# Side-chain swaps in a minibinder against a VapC toxin

The target is a type II toxin-antitoxin system VapC family toxin from Nevskiaceae, or possibly one domain of it.

Target sequence: MAVAVVDCSAFIACTLPDERPPPALPQALARVDFVVPALWPTEVANALWVALRKGRADDITLEVARRSLRSRTIEIEPSSIDRSLGDTLALAQRHQLTVYDASYLELALRRRIPLATLDEALAAAAAKVGVARL

Starting binder sequence: QRARRRYEAYRRRRGGSDDDDEDYDLYRRYLRRYGPEALRRVYQQMSPRQQRRLAVLYRIFMDEYNQ

Predicted structure:
Amino acid sequence: MAVAVVDCSAFIACTLPDERPPPALPQALARVDFVVPALWPTEVANALWVALRKGRADDITLEVARRSLRSRTIEIEPSSIDRSLGDTLALAQRHQLTVYDASYLELALRRRIPLATLDEALAAAAAKVGVARL
Amino acid sequence: QRARRRYEAYRRRRGGSDDDDEDYDLYRRYLRRYGPEALRRVYQQMSPRQQRRLAVLYRIFMDEYNQ
């Protein structure tokens, strides 16, 4: 099974019923195991919680999301202070990204794997450094 | 009668379980609440193994709603 870095926005867009992701994105996610930064589970939980509070999701949506996550292989990359203050921060500065977005880019660069994102600034930075978009 | 009976026949051949009933109830509620396009997106992103497990259920539901 191929691997890709999948950011929170790409996963949430395929999971929330009121989202309109690019038509090919759900199938692309099905074909890869996920590699994600350590913050990713917290970002996903927060996005689902925000959706619940706003009435964009309910207990049905949440249970479907849980089953989706449990059925997948998700590799969570451990955090590193040296990496965060080194290469990740340098990418954030160079490409004018948040450090959170830069962590996705750093991971995709270091692992030499594609990045799935719906954030256009992150996608543009990925293109500049030669990270393929999923 | 139609979709339900097809699923029950399929389930009987597999030696159905409580998990199969929970899948039926969950994804039927999802389809009713959010429509076929939302269900399609959720199904499309499932792993290949999960897609194979739920393929019959998905086809039955989409046949019922695809006028």

Nothing here is measured in a laboratory: every structure and every effect is a computational prediction.

## Binder helix 3 and the target's prolines

The first mutant is Arg41Val. Binder Arg41 hydrogen bonds to the backbone of target Pro17 and Glu19 and rests against Pro21. Predicted affinity is higher, and the swap is kept. Val41 sits against target Cys14 and Pro21, while binder Gln45 trades its hydrogen bond with target Thr15 for one with Ser68. A compact hydrophobic side chain probably suits this nonpolar patch better than a long, charged one.

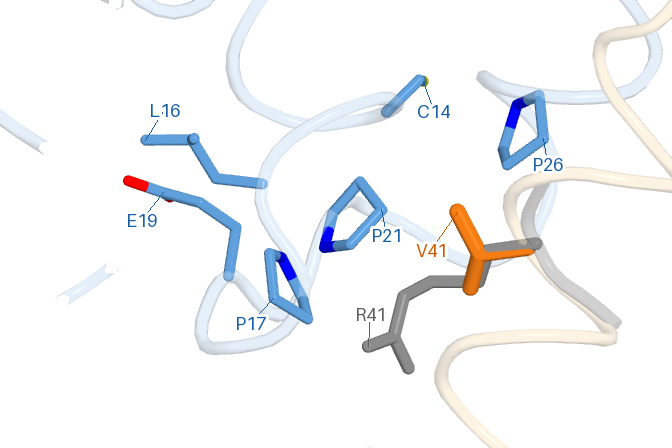
Arg41Val near target Cys14, Pro17, Glu19 and Pro21, with the old side chain in gray, the new one in orange and target residues in blue. Throughout, dashed lines are the polar contacts of just the one model drawn; the text follows the consensus of the predictions, so the two can differ.

Gln44Ser shortens a binder residue that lies against target Gln27 in the starting model. The modelled interaction is essentially unchanged, and Gln44 stays. Serine only grazes target Pro26, Gln27 and Ala30, suggesting that this position contributes little.

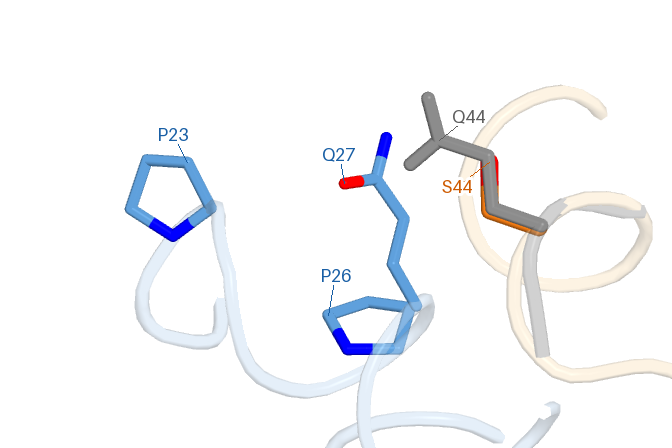
Gln44Ser beside target Pro26 and Gln27.

## The start of binder helix 4

Pro48Val/Gln50Leu alters two residues of helix 4, where Pro48 touches target Met1 and Gln50 touches target Ser71. This mutant is expected to be a stronger binder and becomes the best design so far. Val48 only brushes target Ala30, and Leu50 keeps the Ser71 contact. Binder Ser47 now hydrogen bonds to target Ser71 and meets Arg72, although binder Arg53 comes close to the like-charged target Arg67. Better seating of the loop before helix 4 may explain the gain, but neither swap is tested alone.

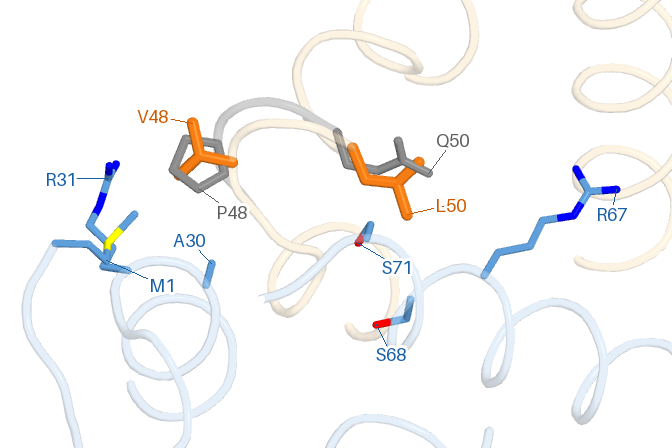
Pro48Val/Gln50Leu with target Met1, Ala30, Arg67 and Ser71.

Ser47Trp replaces that loop serine, which bonds to both the side chain and backbone of target Ser71 and lies against Arg72. Predicted affinity is much lower. Tryptophan contacts target Met1, Ser71 and Arg72, but the Ser71 hydrogen bonds disappear, as does one between binder Gln45 and target Arg72. New contacts elsewhere, including binder Val48 with target Ala30, do not compensate. The site appears to suit a small polar group better than a bulky ring.

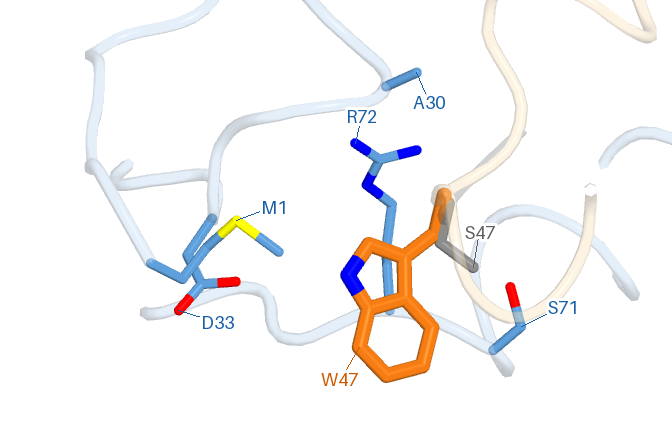
Ser47Trp among target Met1, Ser71 and Arg72.

In Met46Ala/Val48Pro, both original residues skim target Ala30, and Met46 also skims Ser68 and Arg72. The pair has no clear effect on predicted affinity and is not carried forward. Ala46 stays peripheral, and Pro48 regains target Met1. That proline can return here hints that Leu50 matters more than Val48, though the accompanying swap leaves this uncertain.

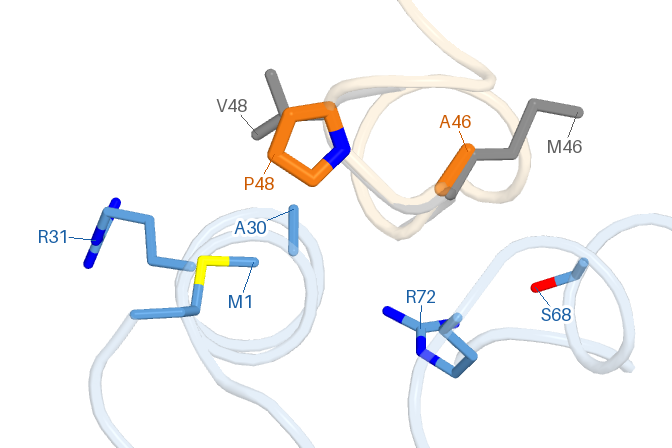
Met46Ala/Val48Pro near target Met1, Ala30, Ser68 and Arg72.

## Binder helices 1 and 2

Arg6Leu changes a helix 1 residue with no lasting target contact. The mutant is expected to bind about as well as the best design so far. Leucine makes no steady contact either. The salt bridge from binder Arg29 to target Asp59 drops out, apparently at little cost.

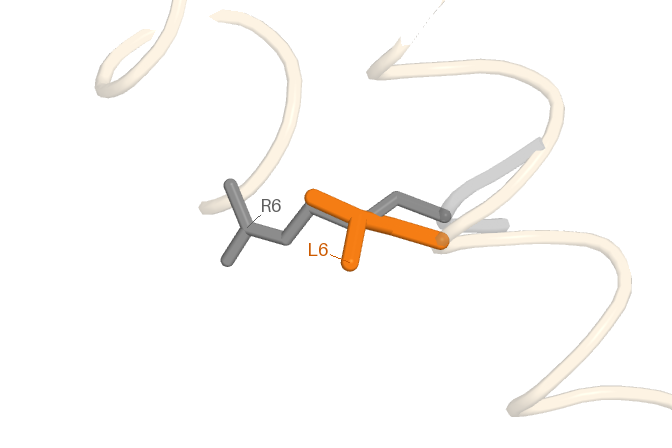
Arg6Leu, with no target residue close enough to be drawn.

Tyr30Phe/Tyr34His swaps two aromatic residues of helix 2. Tyr30 lies on target Ile60 and Val64, while Tyr34 rests on target Pro17 and hydrogen bonds to Asp58 and Thr61. The modelled interaction holds steady. Both replacements reproduce these contacts, probably because phenylalanine keeps a nonpolar ring and histidine offers a ring that can hydrogen bond.

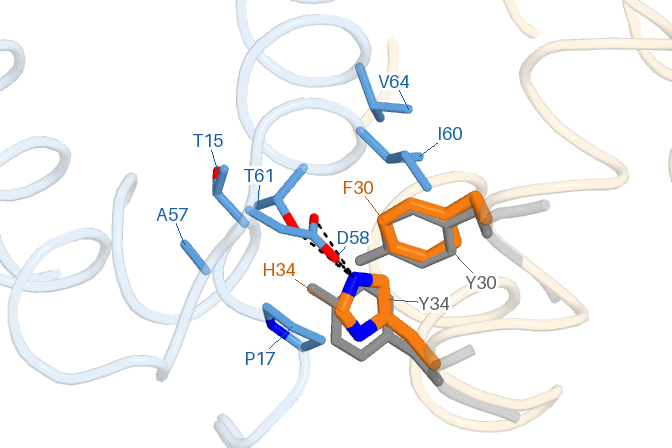
Tyr30Phe/Tyr34His with target Pro17, Asp58, Ile60, Thr61 and Val64.

The next mutant is Arg33Pro/Gln51Ile. Binder Arg33 forms a salt bridge with target Asp58, and binder Gln51 hardly reaches target Ala30. The pair is predicted to destabilize the complex severely, and the model no longer places the binder reliably, so new contacts cannot be assigned. Proline removes the charge and lacks the backbone NH that a helix needs. It is the likelier cause, but an effect of Ile51 cannot be excluded.

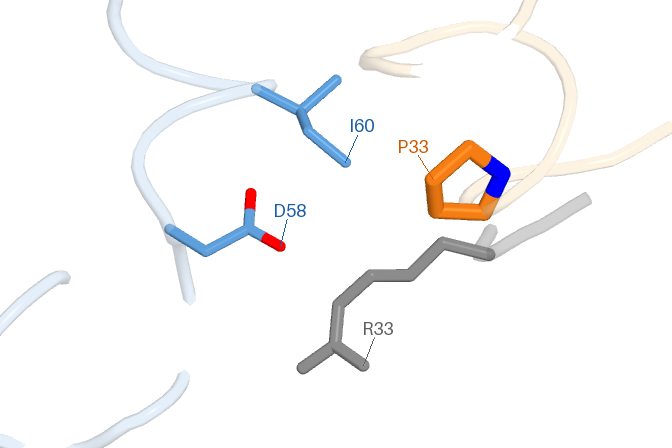
Arg33Pro, laid onto the earlier design's pose, near target Asp58 and Ile60.

## The end of binder helix 3

Gln44Arg/Gln45Ala changes adjacent residues. Gln44 by now makes only glancing contact with target Pro26, Gln27 and Ala30, whereas Gln45 sits against target Cys14 and Pro26 and hydrogen bonds to Ser68 and Arg72. Predicted affinity stays about the same. Arg44 remains marginal, and Ala45 keeps the Cys14 and Pro26 contacts and a backbone hydrogen bond to Arg72. The glutamine's side-chain bonds therefore seem dispensable.

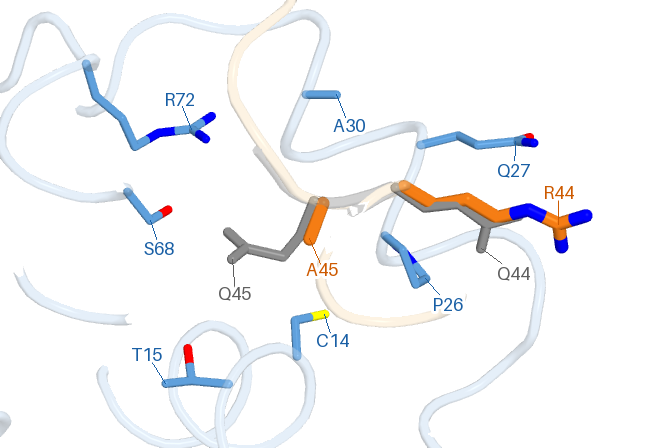
Gln44Arg/Gln45Ala with target Cys14, Pro26, Gln27, Ser68 and Arg72.

Ser17Thr/Gln44Arg combines a swap in a binder loop that has no steady target contact with the same swap at the peripheral Gln44. The complex is predicted to be about as stable as before. Thr17 gains no partner, and Arg44 again just skirts target Pro26, Gln27 and Ala30, so neither appears to add anything.

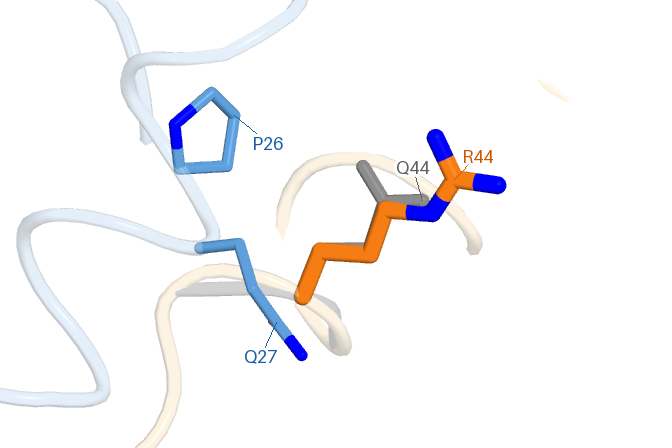
Gln44Arg beside target Pro26 and Gln27.

## Around target Pro17 and Ile60

Tyr34His/Gln44Arg replaces the tyrosine linking target Pro17, Asp58 and Thr61, along with the lightly engaged Gln44. The modelled interaction is neither clearly stronger nor weaker. His34 retains all three partners, and Arg44 stays at the margin. Target Arg67 now touches binder Leu50 instead of Leu26.

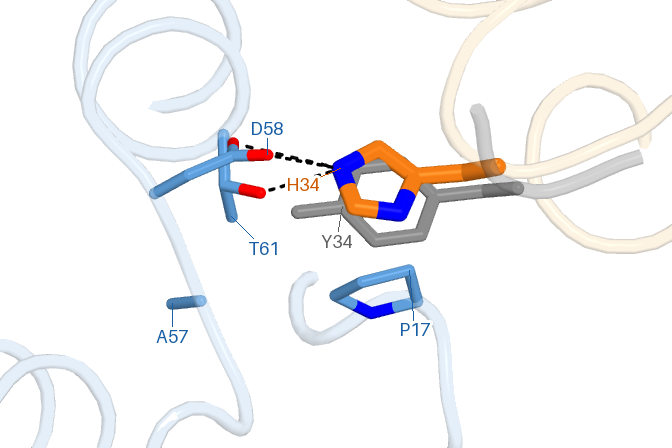
Tyr34His with target Pro17, Asp58 and Thr61.

Tyr34His alone alters only the ring that meets target Pro17, Asp58 and Thr61. Predicted affinity is again level with the best design so far. Histidine preserves the packing and both hydrogen bonds, which suggests that either polar ring can serve here.

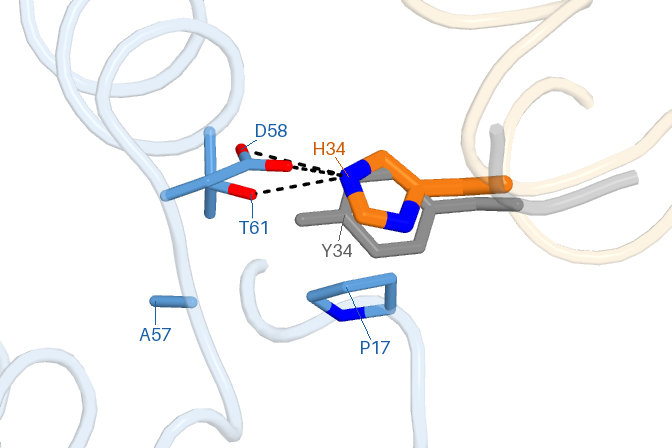
Tyr34His as a single swap, near target Pro17, Asp58 and Thr61.

Tyr24Phe/Glu37Arg changes residues in helices 2 and 3, neither of which touches the target consistently. No real change in binding is predicted. Phe24 remains out of contact, while Arg37 hydrogen bonds to the backbone of target Pro17 and Glu19 and lies against Arg20. Repulsion between the two arginines may offset the new bonds.

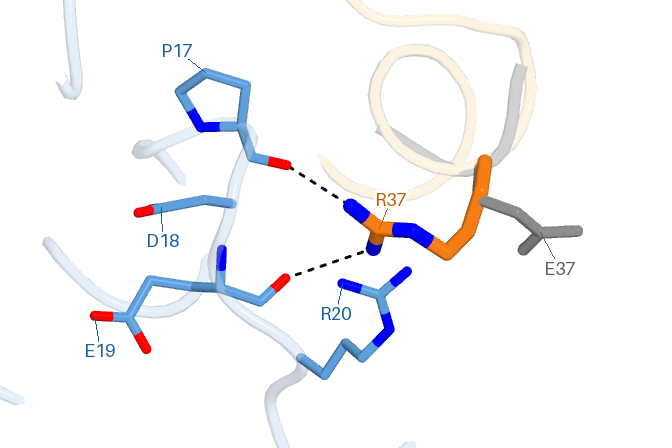
Glu37Arg beside target Pro17, Glu19 and Arg20.

In Tyr30Phe/Val48Pro, the outgoing tyrosine covers target Ile60 and Val64, and the valine grazes target Ala30. This mutant is expected to be an equivalent binder. Phe30 covers the same residues and Pro48 returns to target Met1, further suggesting that valine is not essential at position 48.

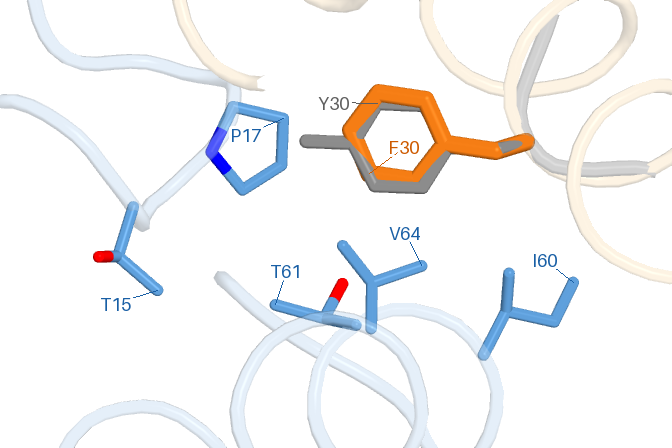
Tyr30Phe with target Ile60, Thr61 and Val64.

Tyr30Phe by itself removes just the hydroxyl from the ring on target Ile60 and Val64. It leaves predicted affinity where it was. Both contacts persist, so the ring probably does the work on this hydrophobic surface.

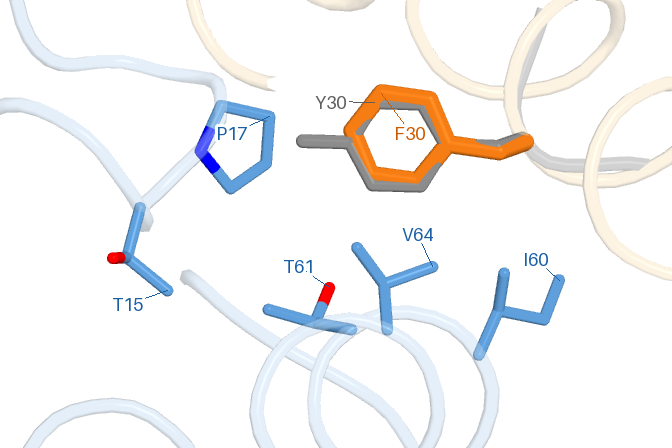
Tyr30Phe as a single swap, near target Ile60 and Val64.

## The patch at target Cys14 and Pro26

Gln44Arg/Gln45Arg replaces the peripheral Gln44 and the Gln45 that contacts target Cys14, Pro26, Ser68 and Arg72. The modelled interaction gets far weaker. Arg44 has no steady contact. Arg45 keeps Cys14, Pro26 and its backbone bond to Arg72, but extends to target Pro21 and the backbone of Glu19. Binder Val41 loses target Cys14 and Pro21, and binder Ala38 loses target Pro17.

Because Gln44Arg is tolerated in other mutants, Arg45 is the likely cause. Alanine also forgoes the glutamine's side-chain bonds without penalty, so the trouble is probably a long, charged side chain displacing helix 3 from its nonpolar contacts.

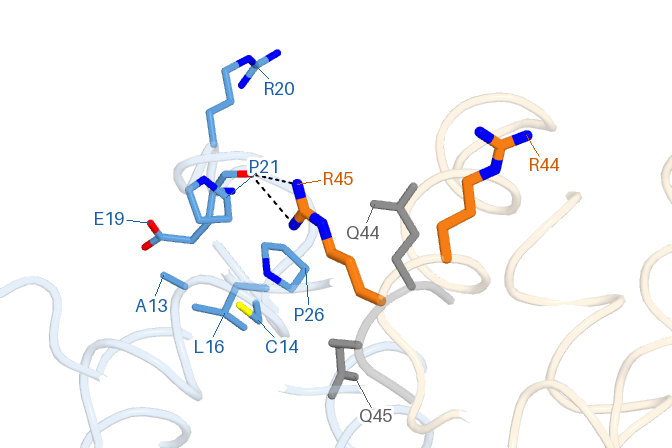
Gln44Arg/Gln45Arg with target Cys14, Glu19, Pro21 and Pro26.

## What the predictions favor

The best design overall is Arg41Val/Pro48Val/Gln50Leu, with a confidently modelled interface and higher predicted affinity than the starting binder.

Final binder sequence: QRARRRYEAYRRRRGGSDDDDEDYDLYRRYLRRYGPEALRVVYQQMSVRLQRRLAVLYRIFMDEYNQ

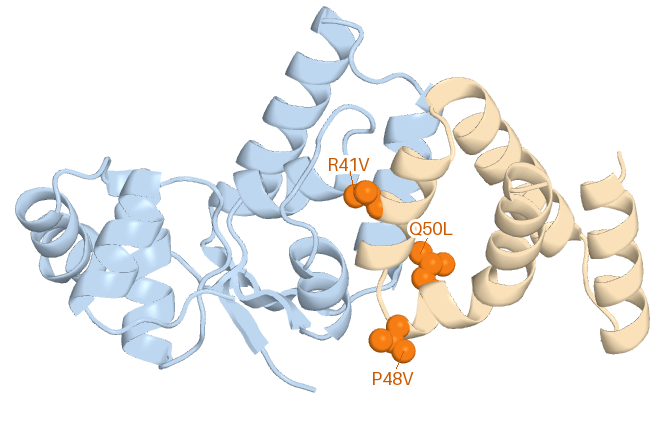
The whole final complex, with the target in pale blue, the binder in pale orange and the side chains that differ from the start as orange spheres.

Along binder helix 2, the predictions favor a ring at position 30 over target Ile60 and Val64, either tyrosine or phenylalanine. Position 34 accepts tyrosine or histidine, both able to rest on target Pro17 and bond to Asp58 and Thr61. Binder Leu26, Tyr27 and Val42 also cover target Val64, and binder Asp23 pairs with target Arg67, though none of these is varied. Binder Arg33 pairs with target Asp58 and is prudent to keep, whereas the Arg29 salt bridge comes and goes without evident effect.

Further along the binder, the models favor a compact hydrophobic residue at 41 against target Cys14 and Pro21, glutamine or alanine at 45, and a small hydrogen-bonding residue at 47 facing target Ser71. Val48 and Leu50 are favored as a pair, with position 48 appearing flexible, as does 44. The predictions argue against tryptophan at 47 and, on evidence from double swaps, against arginine at 45 and proline at 33.